We began with a 73-residue helical minibinder set against a DUF4314 domain-containing protein from Mycobacteriaceae. All the structures and outcomes here were predicted by a model, and none was measured.

The target: MFDNWRVRRRGQHCQATVVHAQQAAKIATNDYRKYQFVVDVHPPGAEPVRLEITETFTVGGLKPAVGDIVGVRWDATSNRAVFDLDGDPRYDIKALRAQQDARRKDLLDQPPD

The starting binder: SIHDRLAAEIERAIKNAASEEDRKRILRDYLPEVAELAKKSKDGYYFFNDYLGIMMDEGVNLEDYDLREMFSQ

Backbone model:
Amino acid sequence: MFDNWRVRRRGQHCQATVVHAQQAAKIATNDYRKYQFVVDVHPPGAEPVRLEITETFTVGGLKPAVGDIVGVRWDATSNRAVFDLDGDPRYDIKALRAQQDARRKDLLDQPPD
Amino acid sequence: SIHDRLAAEIERAIKNAASEEDRKRILRDYLPEVAELAKKSKDGYYFFNDYLGIMMDEGVNLEDYDLREMFSQ
């Protein structure tokens, strides 16, 4: 119990590749969904480790997708991981909106083909 | 930390529970404190997110709670 909380505190930051993602069968609320991911964690100076991450995300929220290379917190003692997405603009709605606005303005400054 | 102490307290209460219904009641009873801590820090939010997952695992019906009012982010 509280495994994700403890991994977030104890774990070291690593990169990971998202191999698979699926919604867990049980629907919890209208606002939140539990997802199960298979990831390959790449600890510096060690062999890759394949493991499962289970986390709750808001419905319609930004979350890791298959093929993404993302930060995780990995605890070698328990061999558990959680996503470490803080500061990644791919999962930050404010940063995404700012990027979209910048692209729109840049395109409007370009002549049509 | 307050979250470490709270996690240990909840784990002890769940371990000592006599039934599935007692485990569900314990989880419901702690929810207001967990939600309040979530408003105060990002660590509190991550603790709350993990707690929601635990409530789902134990089969607590979260449809009865307005989580948006308790935790607005």
């Amino acid at each position: 119990m509280f495994d994700n909380w403890r991994v977030r505190r104890r774990g070291q930051h690593c990169q990971a590749t998202v191999v698979h993602a699926q919604q867990a069968a049980k629907i919890a609320t209208n606002d939140y969904r539990k997802y199960q991911f298979v990831v390959d964690v790449h600890p510096p100076g060690a062999e890759p480790v394949r493991l499962e991450i289970t986390e709750t995300f808001t419905v319609g929220g930004l979350k890791p997708a298959v093929g993404d290379i993302v930060g995780v917190r990995w605890d070698a003692t328990s061999n558990r991981a959680v996503f470490d997405l803080d500061g990644d603009p791919r999962y930050d709605i404010k940063a995404l909106r700012a990027q979209q606005d910048a692209r729109r303005k840049d395109l409007l400054d370009q002549p049509p083909d | 930390s307050i979250h470490d102490r709270l996690a240990a307290e909840i784990e002890r209460a769940i371990k000592n529970a006599a039934s599935e219904e007692d485990r569900k009641r314990i989880l419901r009873d702690y929810l207001p404190e967990v939600a309040e801590l979530a408003k105060k820090s990002k660590d509190g939010y991550y603790f709350f997110n993990d707690y929601l997952g635990i409530m789902m695992d134990e089969g607590v019906n979260l449809e009865d709670y307005d989580l948006r009012e308790m935790f607005s982010q």

The binder's first and third helices gathered around the target's M1, F2 and W5, while its L52, M56 and L67 met a second patch at target Y32. Salt bridges bordered these patches, joining binder D4, E11, K42, D57 and R68 to target R9, R6, D86, K34 and D31, respectively. Each variant altered the running best, initially this design, and was judged against it.

## Variant 1

We start with N to H at position 49, D to K at 50, E to H at 63 and R to H at 68, together predicted to diminish binding sharply. In the third helix, position 50 lost its hydrogen bonds to the backbone of target N4 and W5, and position 49 its bond to target T56. The salt bridge to target D31 also went. New contacts with target E55 and N30 apparently could not compensate.

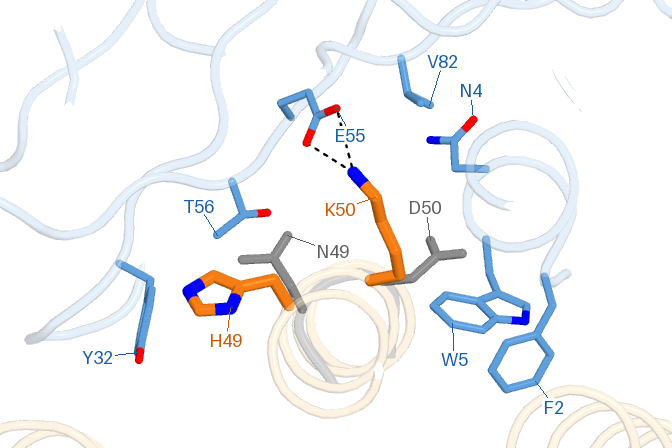
D to K at 50 and N to H at 49 near target N4, W5, Y32, E55 and T56, with old side chains gray, new ones orange and target residues blue. Throughout, dashed lines are the polar contacts of just the one model drawn; the text goes by what most predictions agree on, which may be fewer bonds.

## Variant 2

Y to Q at position 46, in the third helix, was predicted to boost binding and joined the running best. Both side chains rested against target R8, but binder D50 now formed a salt bridge with that arginine, despite nearing target E55 and leaving F2. Removing the ring may have given the charges room to pair.

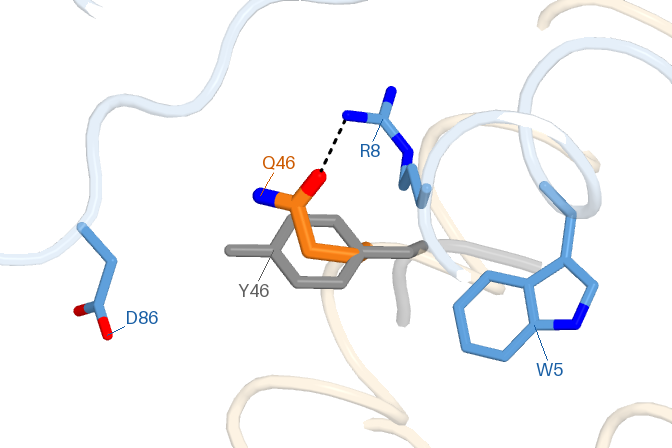
Y to Q at 46, with target W5, R8 and D86.

## Variant 3

At the same site, Q to V at position 46 was expected to make little difference, and glutamine stayed. Valine touched target W5 and R8, suggesting that being smaller than tyrosine mattered more here than being polar.

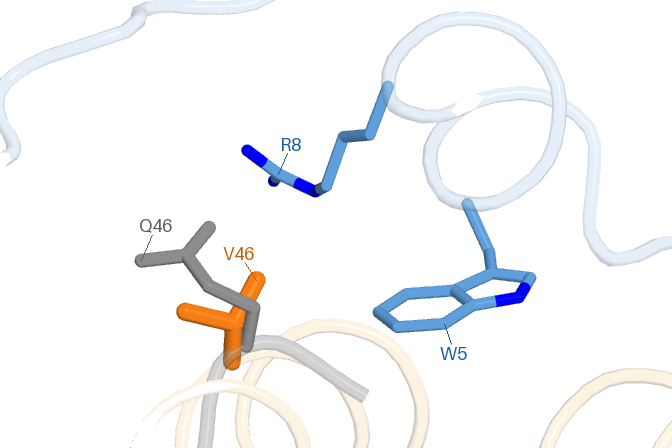
Q to V at 46, beside target W5 and R8.

## Variant 4

I to Y at position 54, further along that helix, was predicted to be harmful. Tyrosine kept the contacts with target M1 and F2 and added hydrogen bonds to the backbone of target D3 and N4, while binder D50 lost its packing against N4. Perhaps the rigid ring crowded this corner.

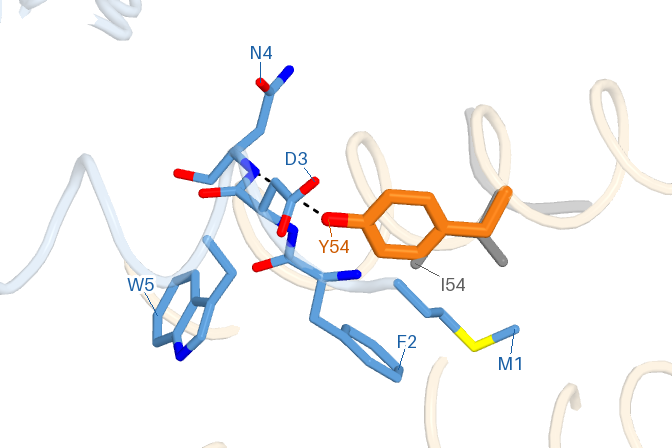
I to Y at 54, among target M1 through W5.

## Variant 5

Next came D to Q at position 4, A to I at 7, K to N at 42 and N to K at 49. The set was level by the score and was not kept. Salt bridges to target R9 and D86 disappeared, while binder I7 reached target W5 and binder K49 reached target Y32. Gains and losses may have cancelled.

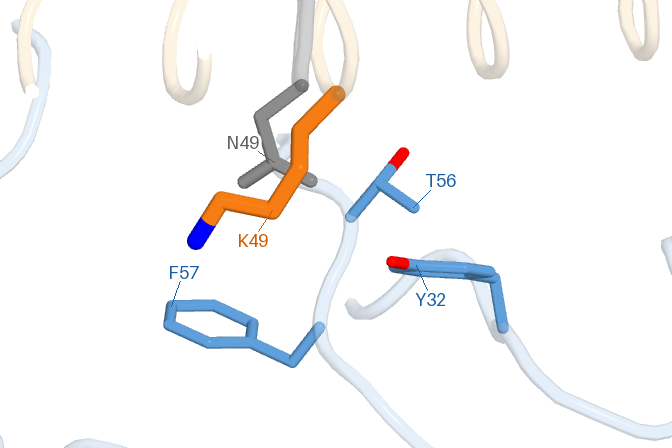
N to K at 49, with target Y32, T56 and F57.

## Variant 6

D to E at position 4, E to D at 11, V to F at 60 and Q to M at 73 were expected to hurt badly. In the first helix, position 4 lost its bonds to target W5 and R9, and the shorter acid at 11 no longer reached target M1. Length may matter even when charge is preserved, though no substitution was tested alone.

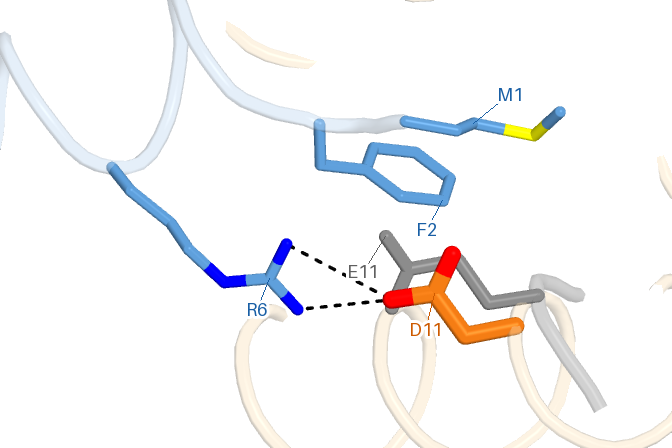
E to D at 11, with target M1, F2 and R6.

## Variant 7

With H to V at position 3, early in the first helix, the design was inferior by the score. Valine still touched target W5, though binder D50 lost its packing against target N4. A flat ring may suit tryptophan better, and valine is also a poor helix former.

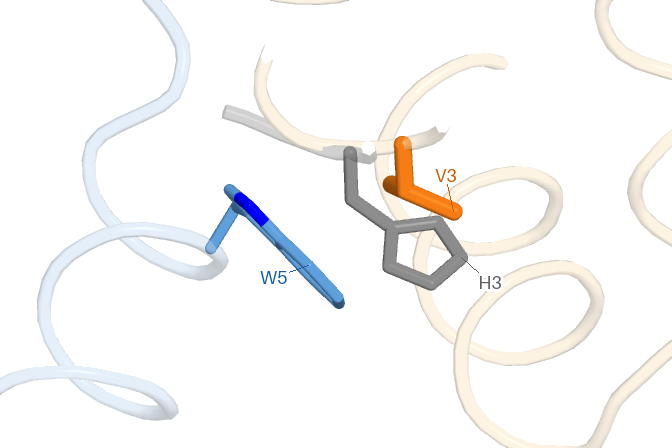
H to V at 3, against target W5.

## Variant 8

Q to Y at position 73, the binder's tail, was predicted to be harmless but no help, and was dropped. Glutamine had only grazed target I93 and R97, and tyrosine merely brushed target K94, so little seemed at stake.

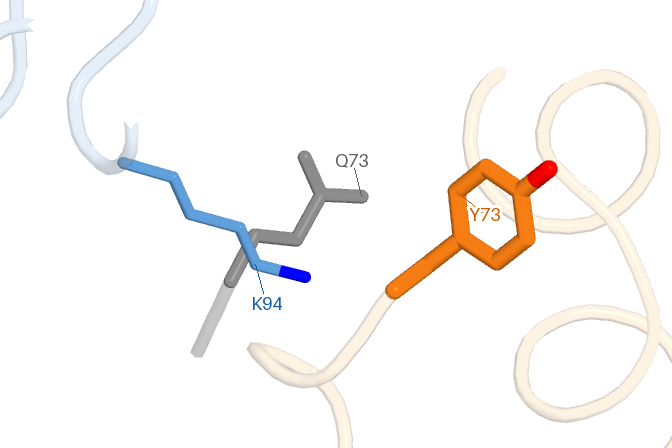
Q to Y at 73 near target K94, with the old binder laid onto the new pose.

## Variant 9

Now take F to V at position 47, D to V at 50, I to Q at 54 and Q to R at 73. These were predicted to be very harmful. The binder could not be placed reliably, leaving its new contacts unknown. The original residues at 47, 50 and 54 had met target M1, F2, N4, W5 and R8, so the heart of the interface was probably disrupted.

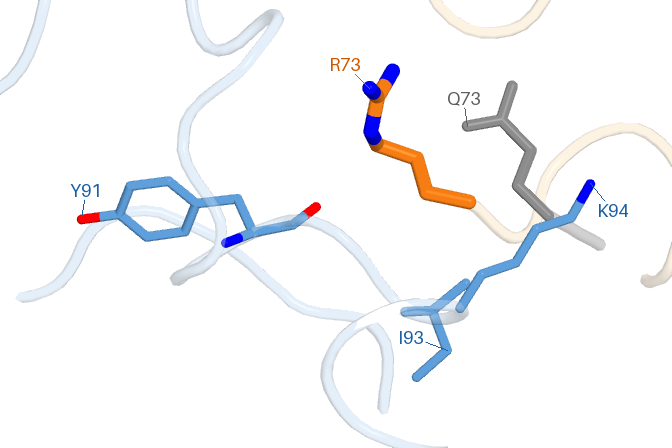
Q to R at 73 near target Y91, I93 and K94, with the variant laid onto the earlier design's pose.

## Variant 10

N to L at position 49, in the third helix, was expected to help and was carried forward. Asparagine had bonded to the backbone of target T56. Leucine held T56 through its own backbone and lay against both it and target Y32. That nonpolar contact plausibly outweighed binder D50's lost contacts with target N4 and W5.

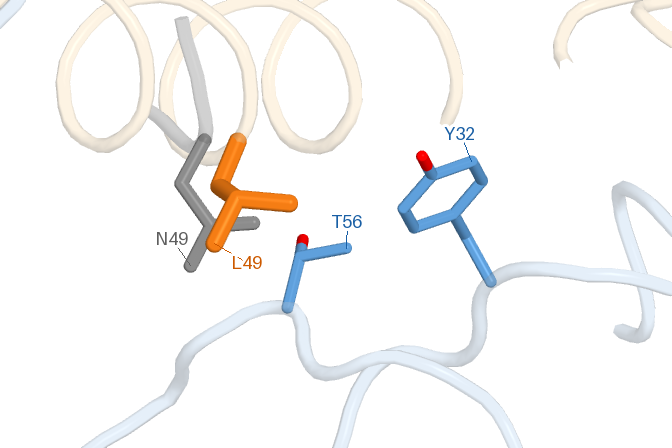
N to L at 49, with target Y32 and T56.

## Variant 11

R to E at position 12, Y to R at 45, M to L at 56 and E to K at 69 left predicted binding about unchanged, so the running best stood. Positions 12 and 69 lay off the interface, and 45 lost only glancing contacts. Binder L56 kept target K34 and exchanged A28 and Y32 for I27, seemingly an even trade.

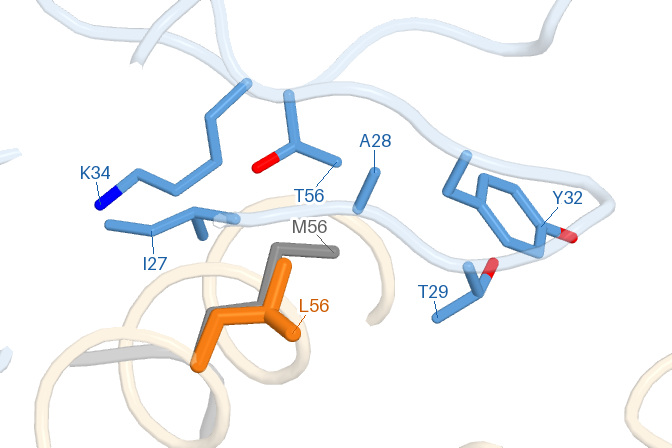
M to L at 56, near target I27, A28, Y32 and K34.

## Variant 12

H to Y at position 3 was expected neither to help nor to hurt, and histidine remained. Tyrosine leaned on target W5 as histidine had. Set beside the valine result, this suggested a preference for a ring.

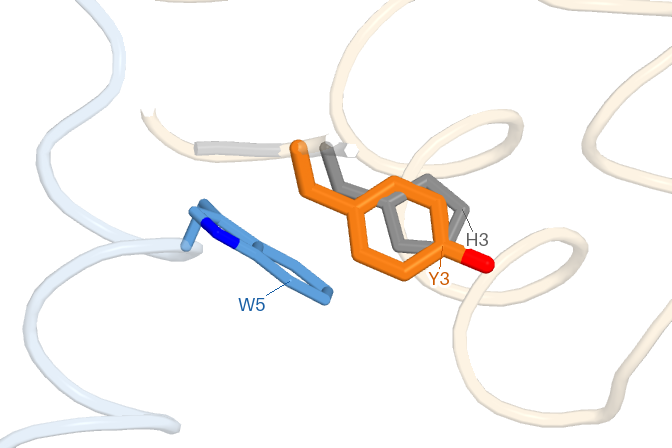
H to Y at 3, against target W5.

## Variant 13

Combining L to T at position 49, I to F at 54, D to F at 57 and R to K at 68 gave a design far inferior by the score. Positions 49 and 54 kept their neighbors, but the salt bridges to target K34 and D31 vanished, and binder F47 came away from target F2. Any of these losses could have contributed.

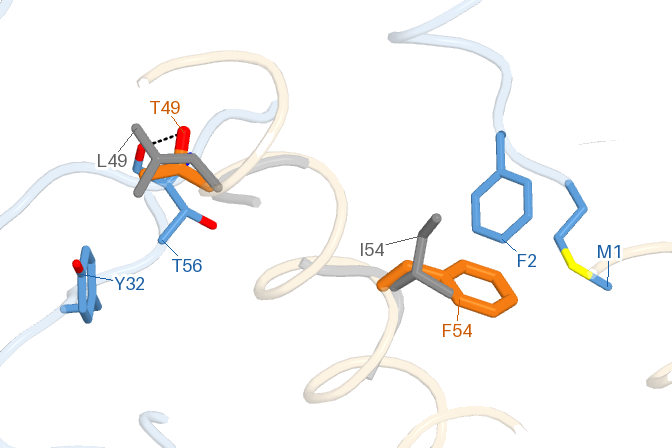
L to T at 49 and I to F at 54, with target M1, F2, Y32 and T56.

## Variant 14

I to V at position 14, A to V at 35, Y to R at 45 and E to K at 69 were predicted to be helpful, and all entered the running best. Binder R45 gained a hydrogen bond to target Y32, binder V14 still met target M1, and positions 35 and 69 had no lasting target contact. The substitutions at 45 and 69 had also appeared in variant 11 without benefit, so the new bond could not simply take the credit.

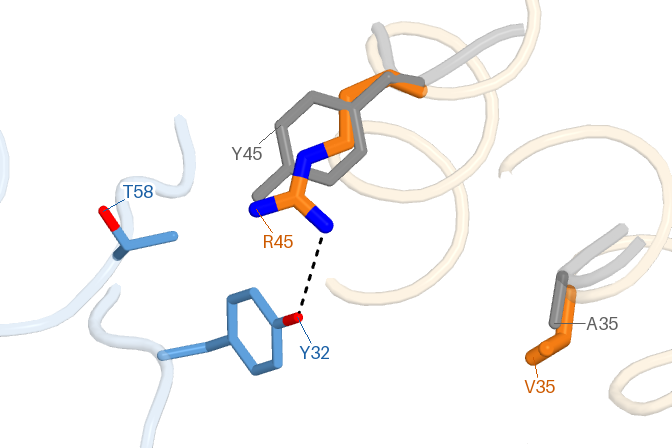
Y to R at 45 and A to V at 35, with target Y32 and T58.

## Variant 15

Consider V to Y at position 14, D to E at 50, I to M at 54 and L to Y at 62, which were predicted to diminish binding. Binder E50 bonded to the backbone of target D3, N4 and W5 but gave up the salt bridge to target R8. The other substituted positions kept their partners, making that bridge a plausible cause.

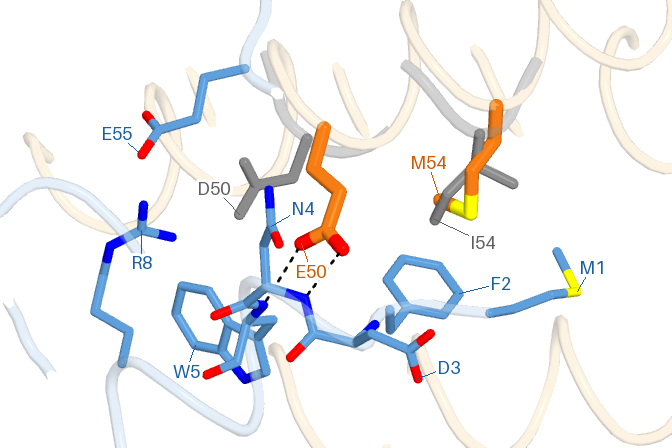
D to E at 50 and I to M at 54, with target M1 through W5, R8 and E55.

## Variant 16

S to D at position 1, H to Y at 3, R to Y at 45 and L to F at 67 were predicted to be harmless, with no gain, and were left behind. The salt bridge to target R9 passed from binder D4 to D1, and position 45 switched its hydrogen bond from target Y32 to T58. Positions 3 and 67 kept their partners, so like seemingly replaced like.

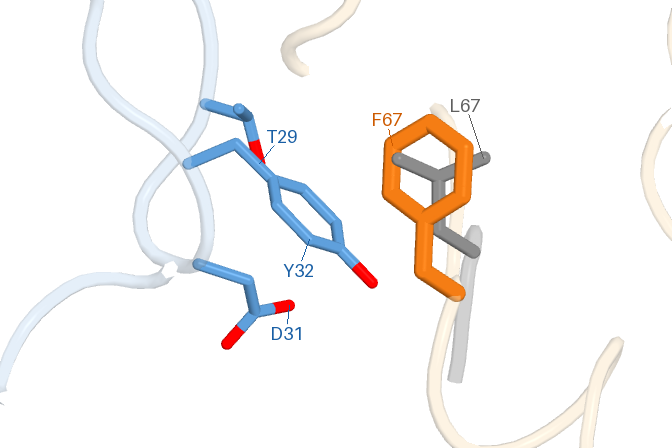
L to F at 67, near target T29, D31 and Y32.

## Variant 17

G to W at position 53, in the third helix, was expected to hurt severely. Glycine's backbone had formed a hydrogen bond to target K34. Tryptophan lost it while pressing against target K34 and T54, and its bulk probably prevented a close approach.

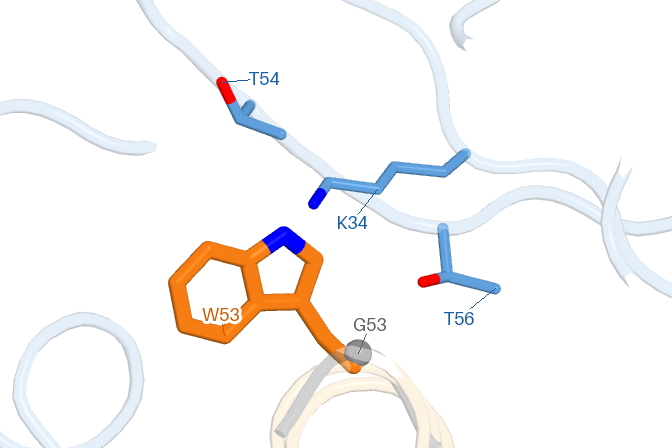
G to W at 53, with target K34, T54 and T56.

## Variant 18

I to M at position 54, on its own, was about equal by the score and was not adopted. Methionine covered target M1 and F2 as isoleucine had, suggesting that a flexible nonpolar chain fitted where tyrosine had struggled.

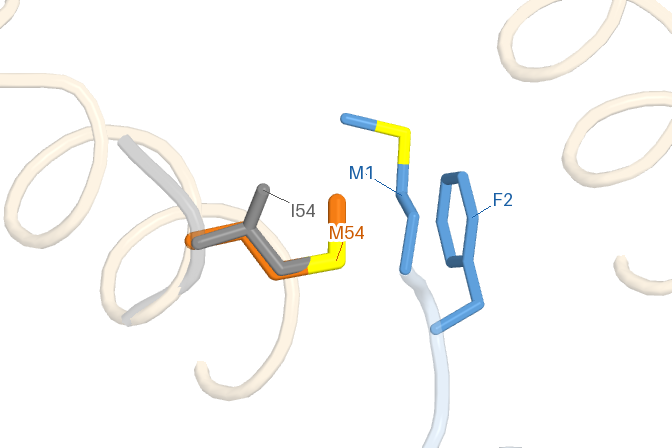
I to M at 54, beside target M1 and F2.

## What this target wanted

The overall best was variant 14, far superior to the start by the score, with a confidently predicted interface. It carried V14, V35, R45, Q46, L49 and K69.

Its sequence: SIHDRLAAEIERAVKNAASEEDRKRILRDYLPEVVELAKKSKDGRQFFLDYLGIMMDEGVNLEDYDLRKMFSQ

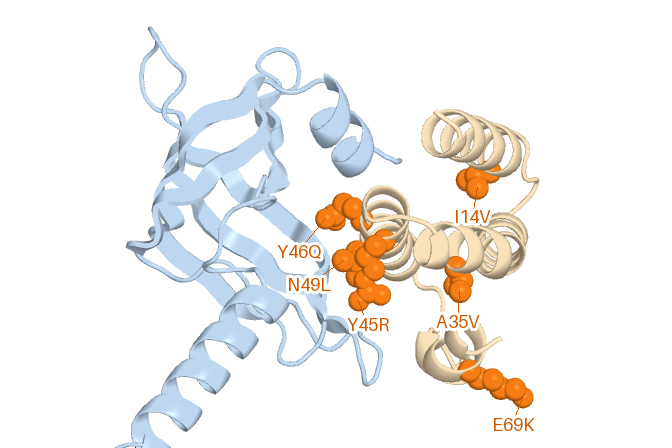
The final complex, with the target pale blue, the binder pale orange and side chains that differ from the start as orange spheres.

So what should you take away? The predictions favored nonpolar cover for target M1, F2 and W5, supplied by binder A7, I10, F47 and Y51, with a ring at 3 and isoleucine or methionine at 54. Near target Y32, they preferred leucine to asparagine at binder position 49. Near target R8, they preferred glutamine or valine to tyrosine at binder position 46.

The favored designs also kept salt bridges from binder D4, E11, D50, D57 and R68 to target R9, R6, R8, K34 and D31, although these positions were changed only in groups, and the bridge to R9 could be lost without a net cost. The clearest things to avoid in the binder were tryptophan in place of G53, tyrosine at 54 and valine at 3. Extra hydrogen bonds alone did not guarantee better predicted binding.